# Interface edits in an antibody Fv directed at an ATP synthase alpha subunit domain

The starting design was an antibody Fv modelled against the ATP synthase alpha subunit C-terminal domain-containing protein of a Verrucomicrobiota bacterium.

Target sequence: MEEQVAVMWAMQNGYLDAVPVDRVKEYQLKLQDWLQTRKTALLGAIREKKELDKDLESQLKAALDEFKTTWR

Starting design: VH: EVQLVESGAEVKKPGASVKVSCKASGYTSGLHTITWVRQAPGQGLEWMGWIIEQLDFKNYAQRLQGRVTMTTDTSTSTAYMELRSLRSDDTAVYYCARIYFEYSGGRLRKKVPWGQGTLVTVSS VL: DIQMTQSPSSLSASVGDRVTITCRASQSISSFLNWYQQKPGKAPKLLISAASYLQSGVPSRFSGSGSGTDFTLTISSLQPDDFATYYCQQTYDVDRTFGQGTKLEIK

This is the structural model for those sequences.
Amino acid sequence: MEEQVAVMWAMQNGYLDAVPVDRVKEYQLKLQDWLQTRKTALLGAIREKKELDKDLESQLKAALDEFKTTWR
Amino acid sequence: EVQLVESGAEVKKPGASVKVSCKASGYTSGLHTITWVRQAPGQGLEWMGWIIEQLDFKNYAQRLQGRVTMTTDTSTSTAYMELRSLRSDDTAVYYCARIYFEYSGGRLRKKVPWGQGTLVTVSS
Amino acid sequence: DIQMTQSPSSLSASVGDRVTITCRASQSISSFLNWYQQKPGKAPKLLISAASYLQSGVPSRFSGSGSGTDFTLTISSLQPDDFATYYCQQTYDVDRTFGQGTKLEIK
Repeated sequence: MEEQVAVMWAMQNGYLDAVPVDRVKEYQLKLQDWLQTRKTALLGAIREKKELDKDLESQLKAALDEFKTTWR
Repeated sequence: EVQLVESGAEVKKPGASVKVSCKASGYTSGLHTITWVRQAPGQGLEWMGWIIEQLDFKNYAQRLQGRVTMTTDTSTSTAYMELRSLRSDDTAVYYCARIYFEYSGGRLRKKVPWGQGTLVTVSS
Repeated sequence: DIQMTQSPSSLSASVGDRVTITCRASQSISSFLNWYQQKPGKAPKLLISAASYLQSGVPSRFSGSGSGTDFTLTISSLQPDDFATYYCQQTYDVDRTFGQGTKLEIK
């Protein structure tokens, strides 16, 4: 659930817009795996709150920006 | 192709509640975000909130916290927005939109179909 | 709360003109900005997401640019179908606020 929320949020907010078309699926799957391994506390908080408050949205933006720097 | 049909116009008194429905046809599998936006006569657009269908995950506009509830019924492909304790300044056209993604032409494409709008009039 | 200010509030232009509409955020919103078109009596239509990404089925004469606080919607050669009201929306904050709108009218 919480991973799907994070990925859906990323897609809606343009985080995948710059990704080459032939790599969009790879980016999406790698982002999901990366969140599950590196951002378990963030995902846990999303699951518990069942909404994205300002604090969680800020953390999610930071996580997505961090992933972006690691993806090639 | 997903098409959205909203429930008919309503006239309400102050203090009442209204529940607007938004039924999708041509619905395909996958996650949809449903967003509700309203527009008072002669005014601009106001974002009300969003809900991710199937996940019971939602956010409401701060100004509407405590008065709005958004729900979905996946068996009927219908989204609902309920606004309680109506005031005259809640008179508006209420729009639903769905946000979903599909591969088309080798690209991930965002699709945002809209309902036709539901006029809710709140008058004494 | 992030306030979005559009400029101008209304604009008269002729078919063939290049039209520019601006949107300014009260704080940096990175590129988290959408543009919508709305014709009288109809639902809004998403034109541009993430400041610059043209949506499927939107004519190439529409473009968006900007980041941070200043954003621009441009119509390179105005067509009769383009007379409408245009709204920006920030998607940076939880409260996804719209600008007040810009009405584009035929001259």

Numbering is sequential along each chain, and residues without a VH or VL label belong to the target. The VH loops lay against helical Gln4, Val5, Met8, Met11 and Gln12, reaching Leu52 on one side and Val21 and Val24 on the other. VL met Trp9, Asn13, Tyr15 and Asp17, along with the helix carrying Lys54, Glu57 and Lys61.

All structures and effects on binding described here came from computation, not experiment. Each variant was compared with the parent sequence, the best design up to that point.

## 1. VH Asn59 to Trp and VL Arg96 to Asn

Changing VH Asn59 to Trp and VL Arg96 to Asn brought a large predicted loss in complex formation. In CDR-H2, the tryptophan packed against target Trp9 and Leu52 but lacked the asparagine's hydrogen bond to the Leu52 backbone. In CDR-L3, the arginine's hydrogen bond to Asn13 and salt bridge to Glu57 disappeared. New hydrogen bonds from VH Lys58 to Leu52 and VH Gln65 to Glu51 apparently did not compensate, though neither edit could be blamed individually.

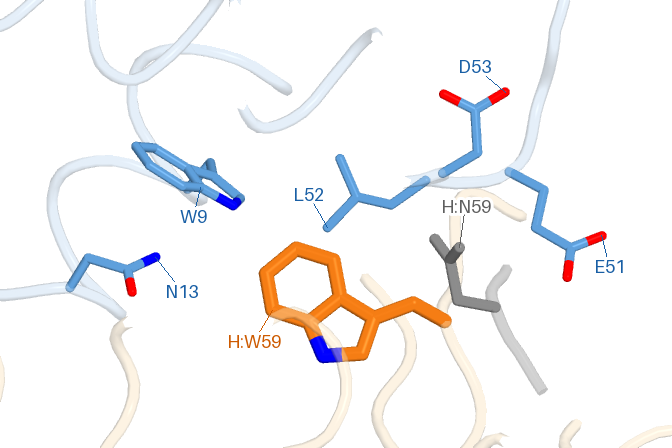
VH Asn59 to Trp near target Trp9 and Leu52, with the old side chain gray, the new one orange and target residues blue. Throughout, dashed lines are the polar contacts of just the one model drawn; the text follows the consensus of the predictions, so the two can differ.

## 2. VH Asn59 to Asp and VL Phe32 to Pro

With VH Asn59 to Asp and VL Phe32 to Pro, interaction was predicted to be strongly disfavoured. No reliable binding arrangement emerged, so the new contacts were unknown. Proline removed a CDR-L1 ring that had rested on target Trp9, Asn13 and Tyr15, while aspartate lacked the amide that could donate a hydrogen bond to Leu52. Either might have contributed.

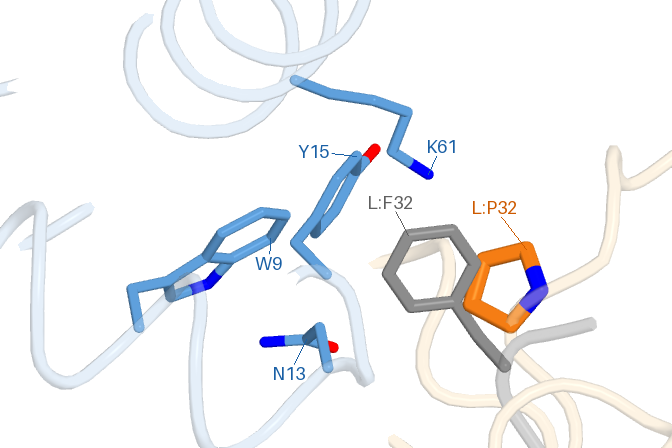
VL Phe32 to Pro, with target Trp9, Asn13, Tyr15 and Lys61.

## 3. VH Leu31 to Ile and VH Phe101 to Leu

The variant combining VH Leu31 to Ile and VH Phe101 to Leu was predicted to associate more readily than the parent sequence. In CDR-H1, isoleucine kept the contacts with target Gln4 and Met8. In CDR-H3, leucine retained Met11 but exchanged Met8 and Gln12 for Leu16 and Val24. VH Ile99 also reached Met11, while VL Asp93 lost its salt bridge to Lys54. A better fit to this hydrophobic patch was plausible, although the edits were not separated. Both were carried forward.

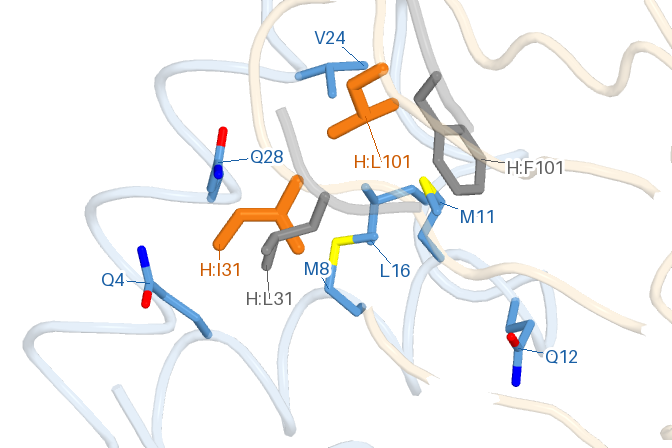
VH Phe101 to Leu and VH Leu31 to Ile, with target Gln4, Met8, Met11, Leu16 and Val24.

## 4. VL Ser49 to Arg

VL Ser49 to Arg left the predicted hold on the target much looser. This framework serine had hydrogen-bonded to target Asp17, and arginine formed a salt bridge there instead. However, VH Leu101 lost Leu16, VH Arg107 lost Asp22 and VH Arg109 lost Val21. The longer side chain may have unsettled CDR-H3, outweighing its complementary charge.

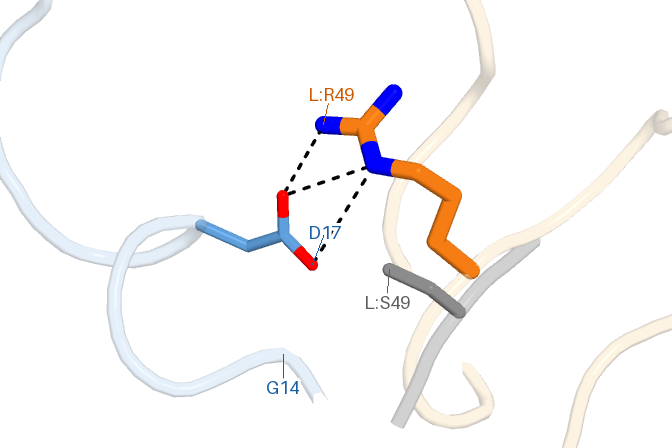
VL Ser49 to Arg beside target Gly14 and Asp17.

## 5. VH Leu108 to Ile and VL Ser49 to Tyr

For VH Leu108 to Ile with VL Ser49 to Tyr, the computed consequence was a large loss in complex formation. The isoleucine, in CDR-H3, kept target Val24 but lost Lys25 and the backbone hydrogen bond to Val21. Tyrosine still hydrogen-bonded to Asp17 and added packing against Gly14. The CDR-H3 contacts lost with VL Arg49 vanished again, suggesting that bulk was unwelcome there, although the isoleucine may have shared responsibility.

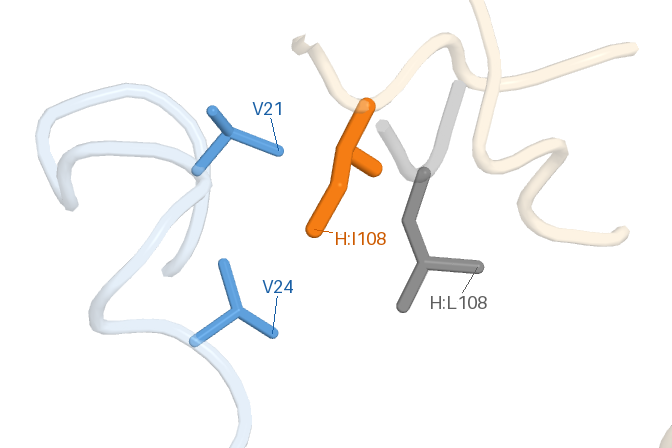
VH Leu108 to Ile near target Val21 and Val24, with the old binder laid onto the new pose.

## 6. VH Thr33 to Val

Under the VH Thr33 to Val variant, interaction was predicted to be favoured. In the parent sequence, this CDR-H1 threonine packed against target Gln12, whereas valine packed against Met8. Replacing a hydroxyl with a methyl group preserved the shape and probably suited the nonpolar methionine. The gain came despite loss of the salt bridge from VL Arg96 to Glu57, and the edit was retained.

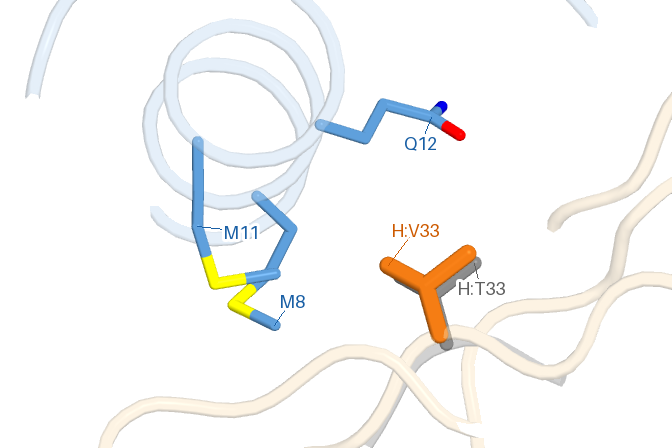
VH Thr33 to Val, with target Met8, Met11 and Gln12.

## 7. VH Leu108 to Phe and VL Tyr53 to Phe

The variant carrying VH Leu108 to Phe and VL Tyr53 to Phe was expected to associate about as readily as the parent sequence. VH Phe108 preserved the backbone hydrogen bond to target Val21 and the packing on Val24 and Lys25, while VL Phe53, in CDR-L2, stayed against Asp17 and Ala18. VH Leu101 lost contact with Val24. The pair was not adopted.

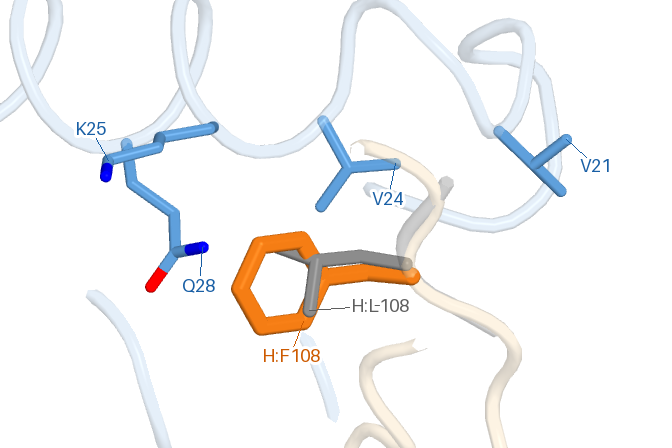
VH Leu108 to Phe, with target Val21, Val24, Lys25 and Gln28.

## 8. VH Leu108 to Phe

Alone, VH Leu108 to Phe left the modelled hold much as it was. The ring reproduced the leucine's contacts, and small gains and losses elsewhere, again including the separation of VH Leu101 from target Val24, seemed to balance. The site appeared to accommodate extra bulk without rewarding it.

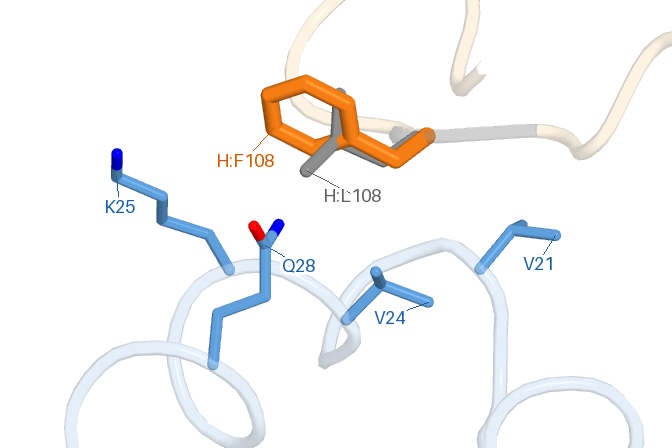
VH Leu108 to Phe beside target Val21, Val24 and Lys25.

## 9. VL Tyr53 to Phe

VL Tyr53 to Phe by itself made no appreciable difference to predicted complex formation. Both rings lay against target Asp17 and Ala18, suggesting that the tyrosine hydroxyl contributed little. The parent sequence was kept.

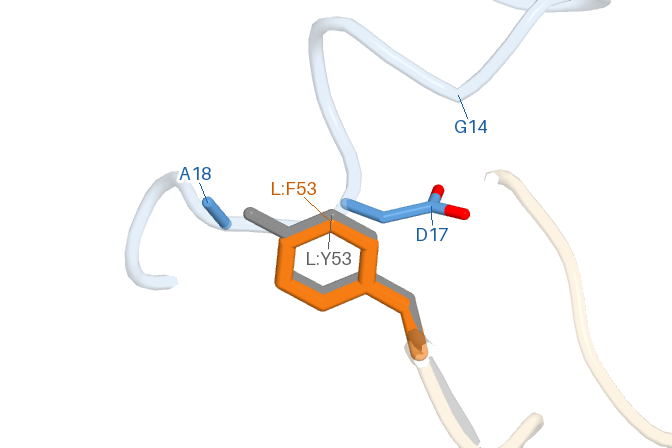
VL Tyr53 to Phe, with target Gly14, Asp17 and Ala18.

## 10. VH Asn59 to Ala and VH Tyr103 to Asn

With VH Asn59 to Ala and VH Tyr103 to Asn, the models favoured interaction relative to the parent sequence. Alanine gave up the side-chain hydrogen bond and only grazed target Glu51 and Leu52. Nearby, VH Lys58 gained a backbone hydrogen bond to Leu52, VH Phe57 reached Leu56 and VH Leu55 reached Val5.

A small side chain may have let CDR-H2 settle closer, although the same backbone bond had also formed with VH Trp59. VH position 103, in CDR-H3, made no lasting target contact before or after, but an indirect effect remained possible. Both edits entered the parent sequence.

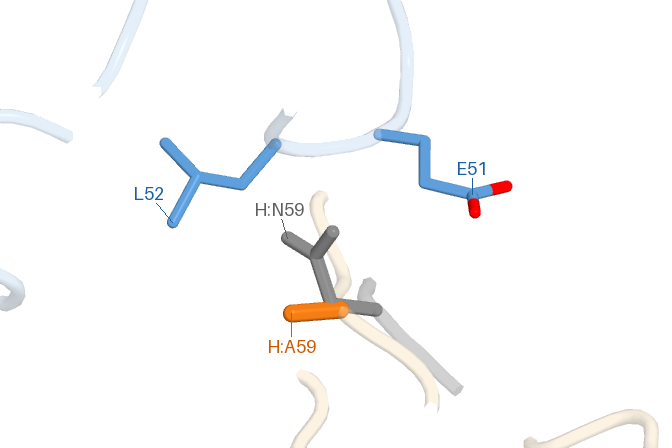
VH Asn59 to Ala beside target Glu51 and Leu52.

## 11. VL Asp93 to Tyr

The VL Asp93 to Tyr variant was predicted to associate about as readily as the parent sequence. This CDR-L3 aspartate lay near the like-charged target Glu57, which tyrosine only brushed. Removing the apparent repulsion brought no evident benefit, perhaps because water already screened it.

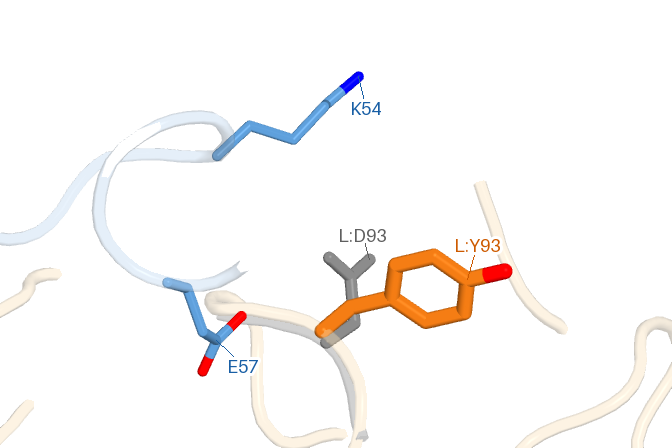
VL Asp93 to Tyr, with target Lys54 and Glu57.

## 12. VH Leu108 to Phe and VL Tyr92 to Phe

VH Leu108 to Phe with VL Tyr92 to Phe left the computed hold essentially unchanged. VH Phe108 again matched the leucine's contacts. In CDR-L3, VL Phe92 kept both the packing and the backbone hydrogen bond with target Lys61, neither of which required a hydroxyl.

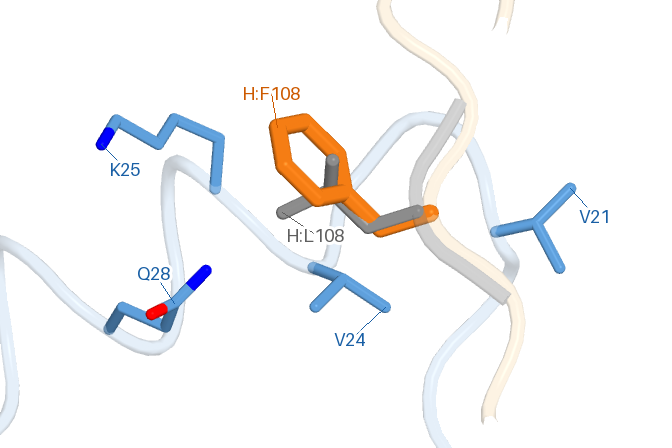
VH Leu108 to Phe near target Val21, Val24, Lys25 and Gln28.

## 13. VH Asp56 to Gln

The predicted effect of VH Asp56 to Gln on complex formation was negligible. A CDR-H2 salt bridge to target Lys50 gave way to a glancing contact. Exposed charge pairs often yield little net energy, which may explain this tolerance.

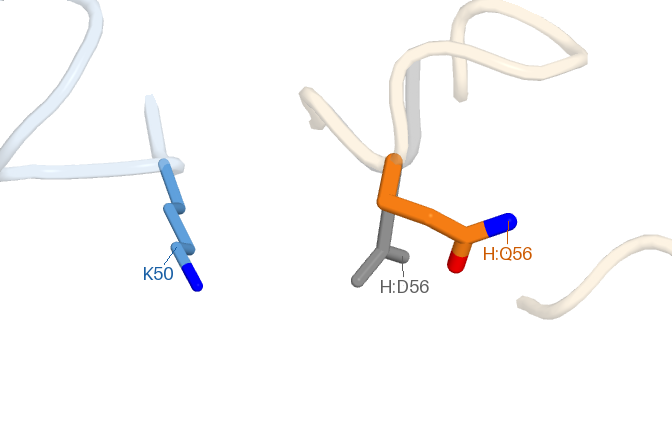
VH Asp56 to Gln beside target Lys50.

## 14. VH Phe57 to Met and VL Thr91 to Ile

Under VH Phe57 to Met and VL Thr91 to Ile, modelled interaction was largely unaffected. Methionine kept target Val5 and the loop from Lys49 to Leu52 but no longer reached Ile46 or Leu56. In CDR-L3, isoleucine packed on Asn13, which threonine had only skimmed, while VL Phe32 lost that contact. Opposing effects could have cancelled, and neither edit was kept.

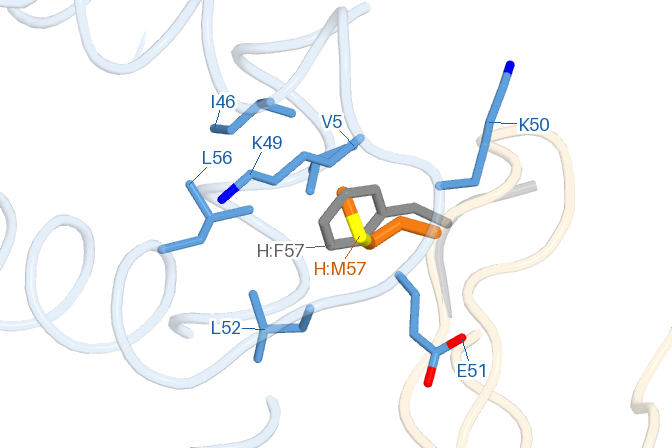
VH Phe57 to Met, with target Val5, Ile46, Lys49 to Leu52, and Leu56.

## 15. VH Leu108 to Asn and VL Asp93 to Gly

The variant with VH Leu108 to Asn and VL Asp93 to Gly was expected to associate about as readily as the parent sequence. Asparagine lost target Lys25 but retained Val24 and the backbone hydrogen bond to Val21, and VH Leu101 regained Val24. Glycine removed the charge near Glu57. The backbone at VH position 108 thus seemed to matter more than a hydrophobic side chain.

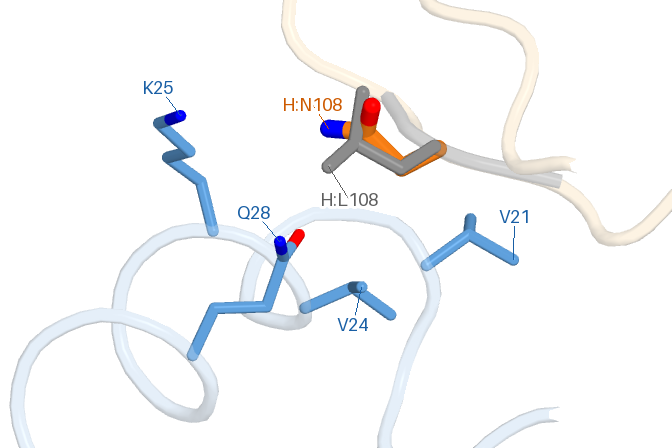
VH Leu108 to Asn, with target Val21, Val24, Lys25 and Gln28.

## 16. VH Trp50 to His

VH Trp50 to His left the predicted hold looser. The CDR-H2 tryptophan had spanned target Gln12 and Leu52, whereas histidine reached only Gln12. VL Arg96 also lost its hydrogen bond to the Gln12 backbone. The smaller, more polar ring probably underfilled this space, and the edit was rejected.

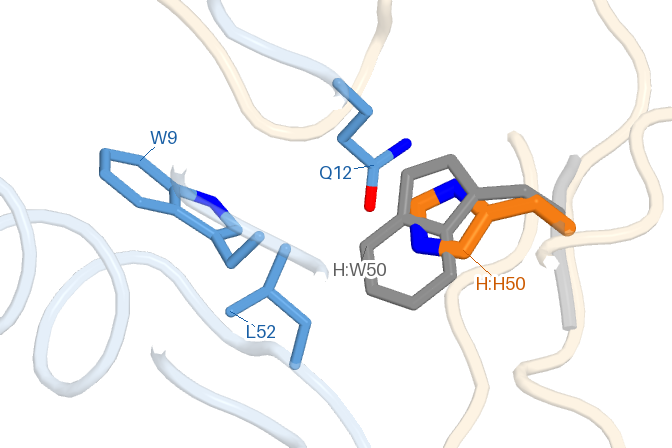
VH Trp50 to His, with target Trp9, Gln12 and Leu52.

## The final design and what the target favoured

Variant 10 was the best overall, with a confidently modelled interface and much stronger predicted binding than the starting design. It carried VH Ile31, Val33, Ala59, Leu101 and Asn103, with VL unchanged.

Final design: VH: EVQLVESGAEVKKPGASVKVSCKASGYTSGIHVITWVRQAPGQGLEWMGWIIEQLDFKAYAQRLQGRVTMTTDTSTSTAYMELRSLRSDDTAVYYCARIYLENSGGRLRKKVPWGQGTLVTVSS VL: DIQMTQSPSSLSASVGDRVTITCRASQSISSFLNWYQQKPGKAPKLLISAASYLQSGVPSRFSGSGSGTDFTLTISSLQPDDFATYYCQQTYDVDRTFGQGTKLEIK

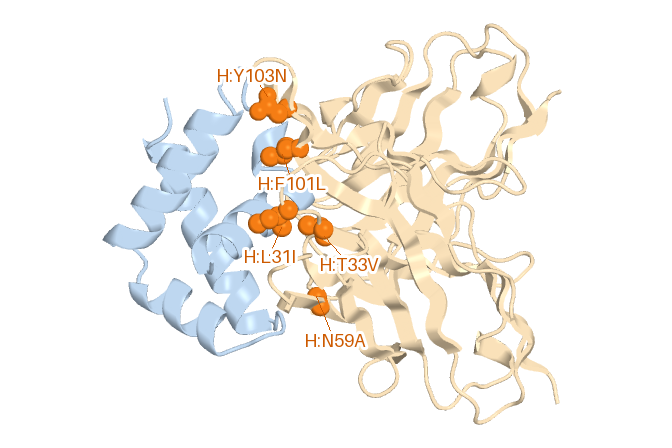
The whole final complex, with the target pale blue, the binder pale orange and side chains that differ from the start as orange spheres.

The predictions favoured aliphatic side chains against target Met8, Met11 and Leu16, supplied by VH Ile31, Val33, Ile99 and Leu101. Of these, only the valine's benefit was isolated. Around target Val5 and Leu52, they favoured the large ring of VH Trp50, a sizeable hydrophobic residue at VH 57 and, tentatively, a small one at VH 59. Backbone hydrogen bonds from VH 58 and VH 108 held the target loops, and target Asp17 was best met by the small VL Ser49.

The models gave little reason to adjust charges at VH 56 or VL 93, or hydroxyls at VL 53 or VL 92. They argued against bulk at VL 49 and a smaller ring at VH 50. Less certainly, since the evidence came from paired edits, they favoured keeping VL Phe32 and VL Arg96 near target Asn13, and avoiding tryptophan or aspartate at VH 59 and isoleucine at VH 108.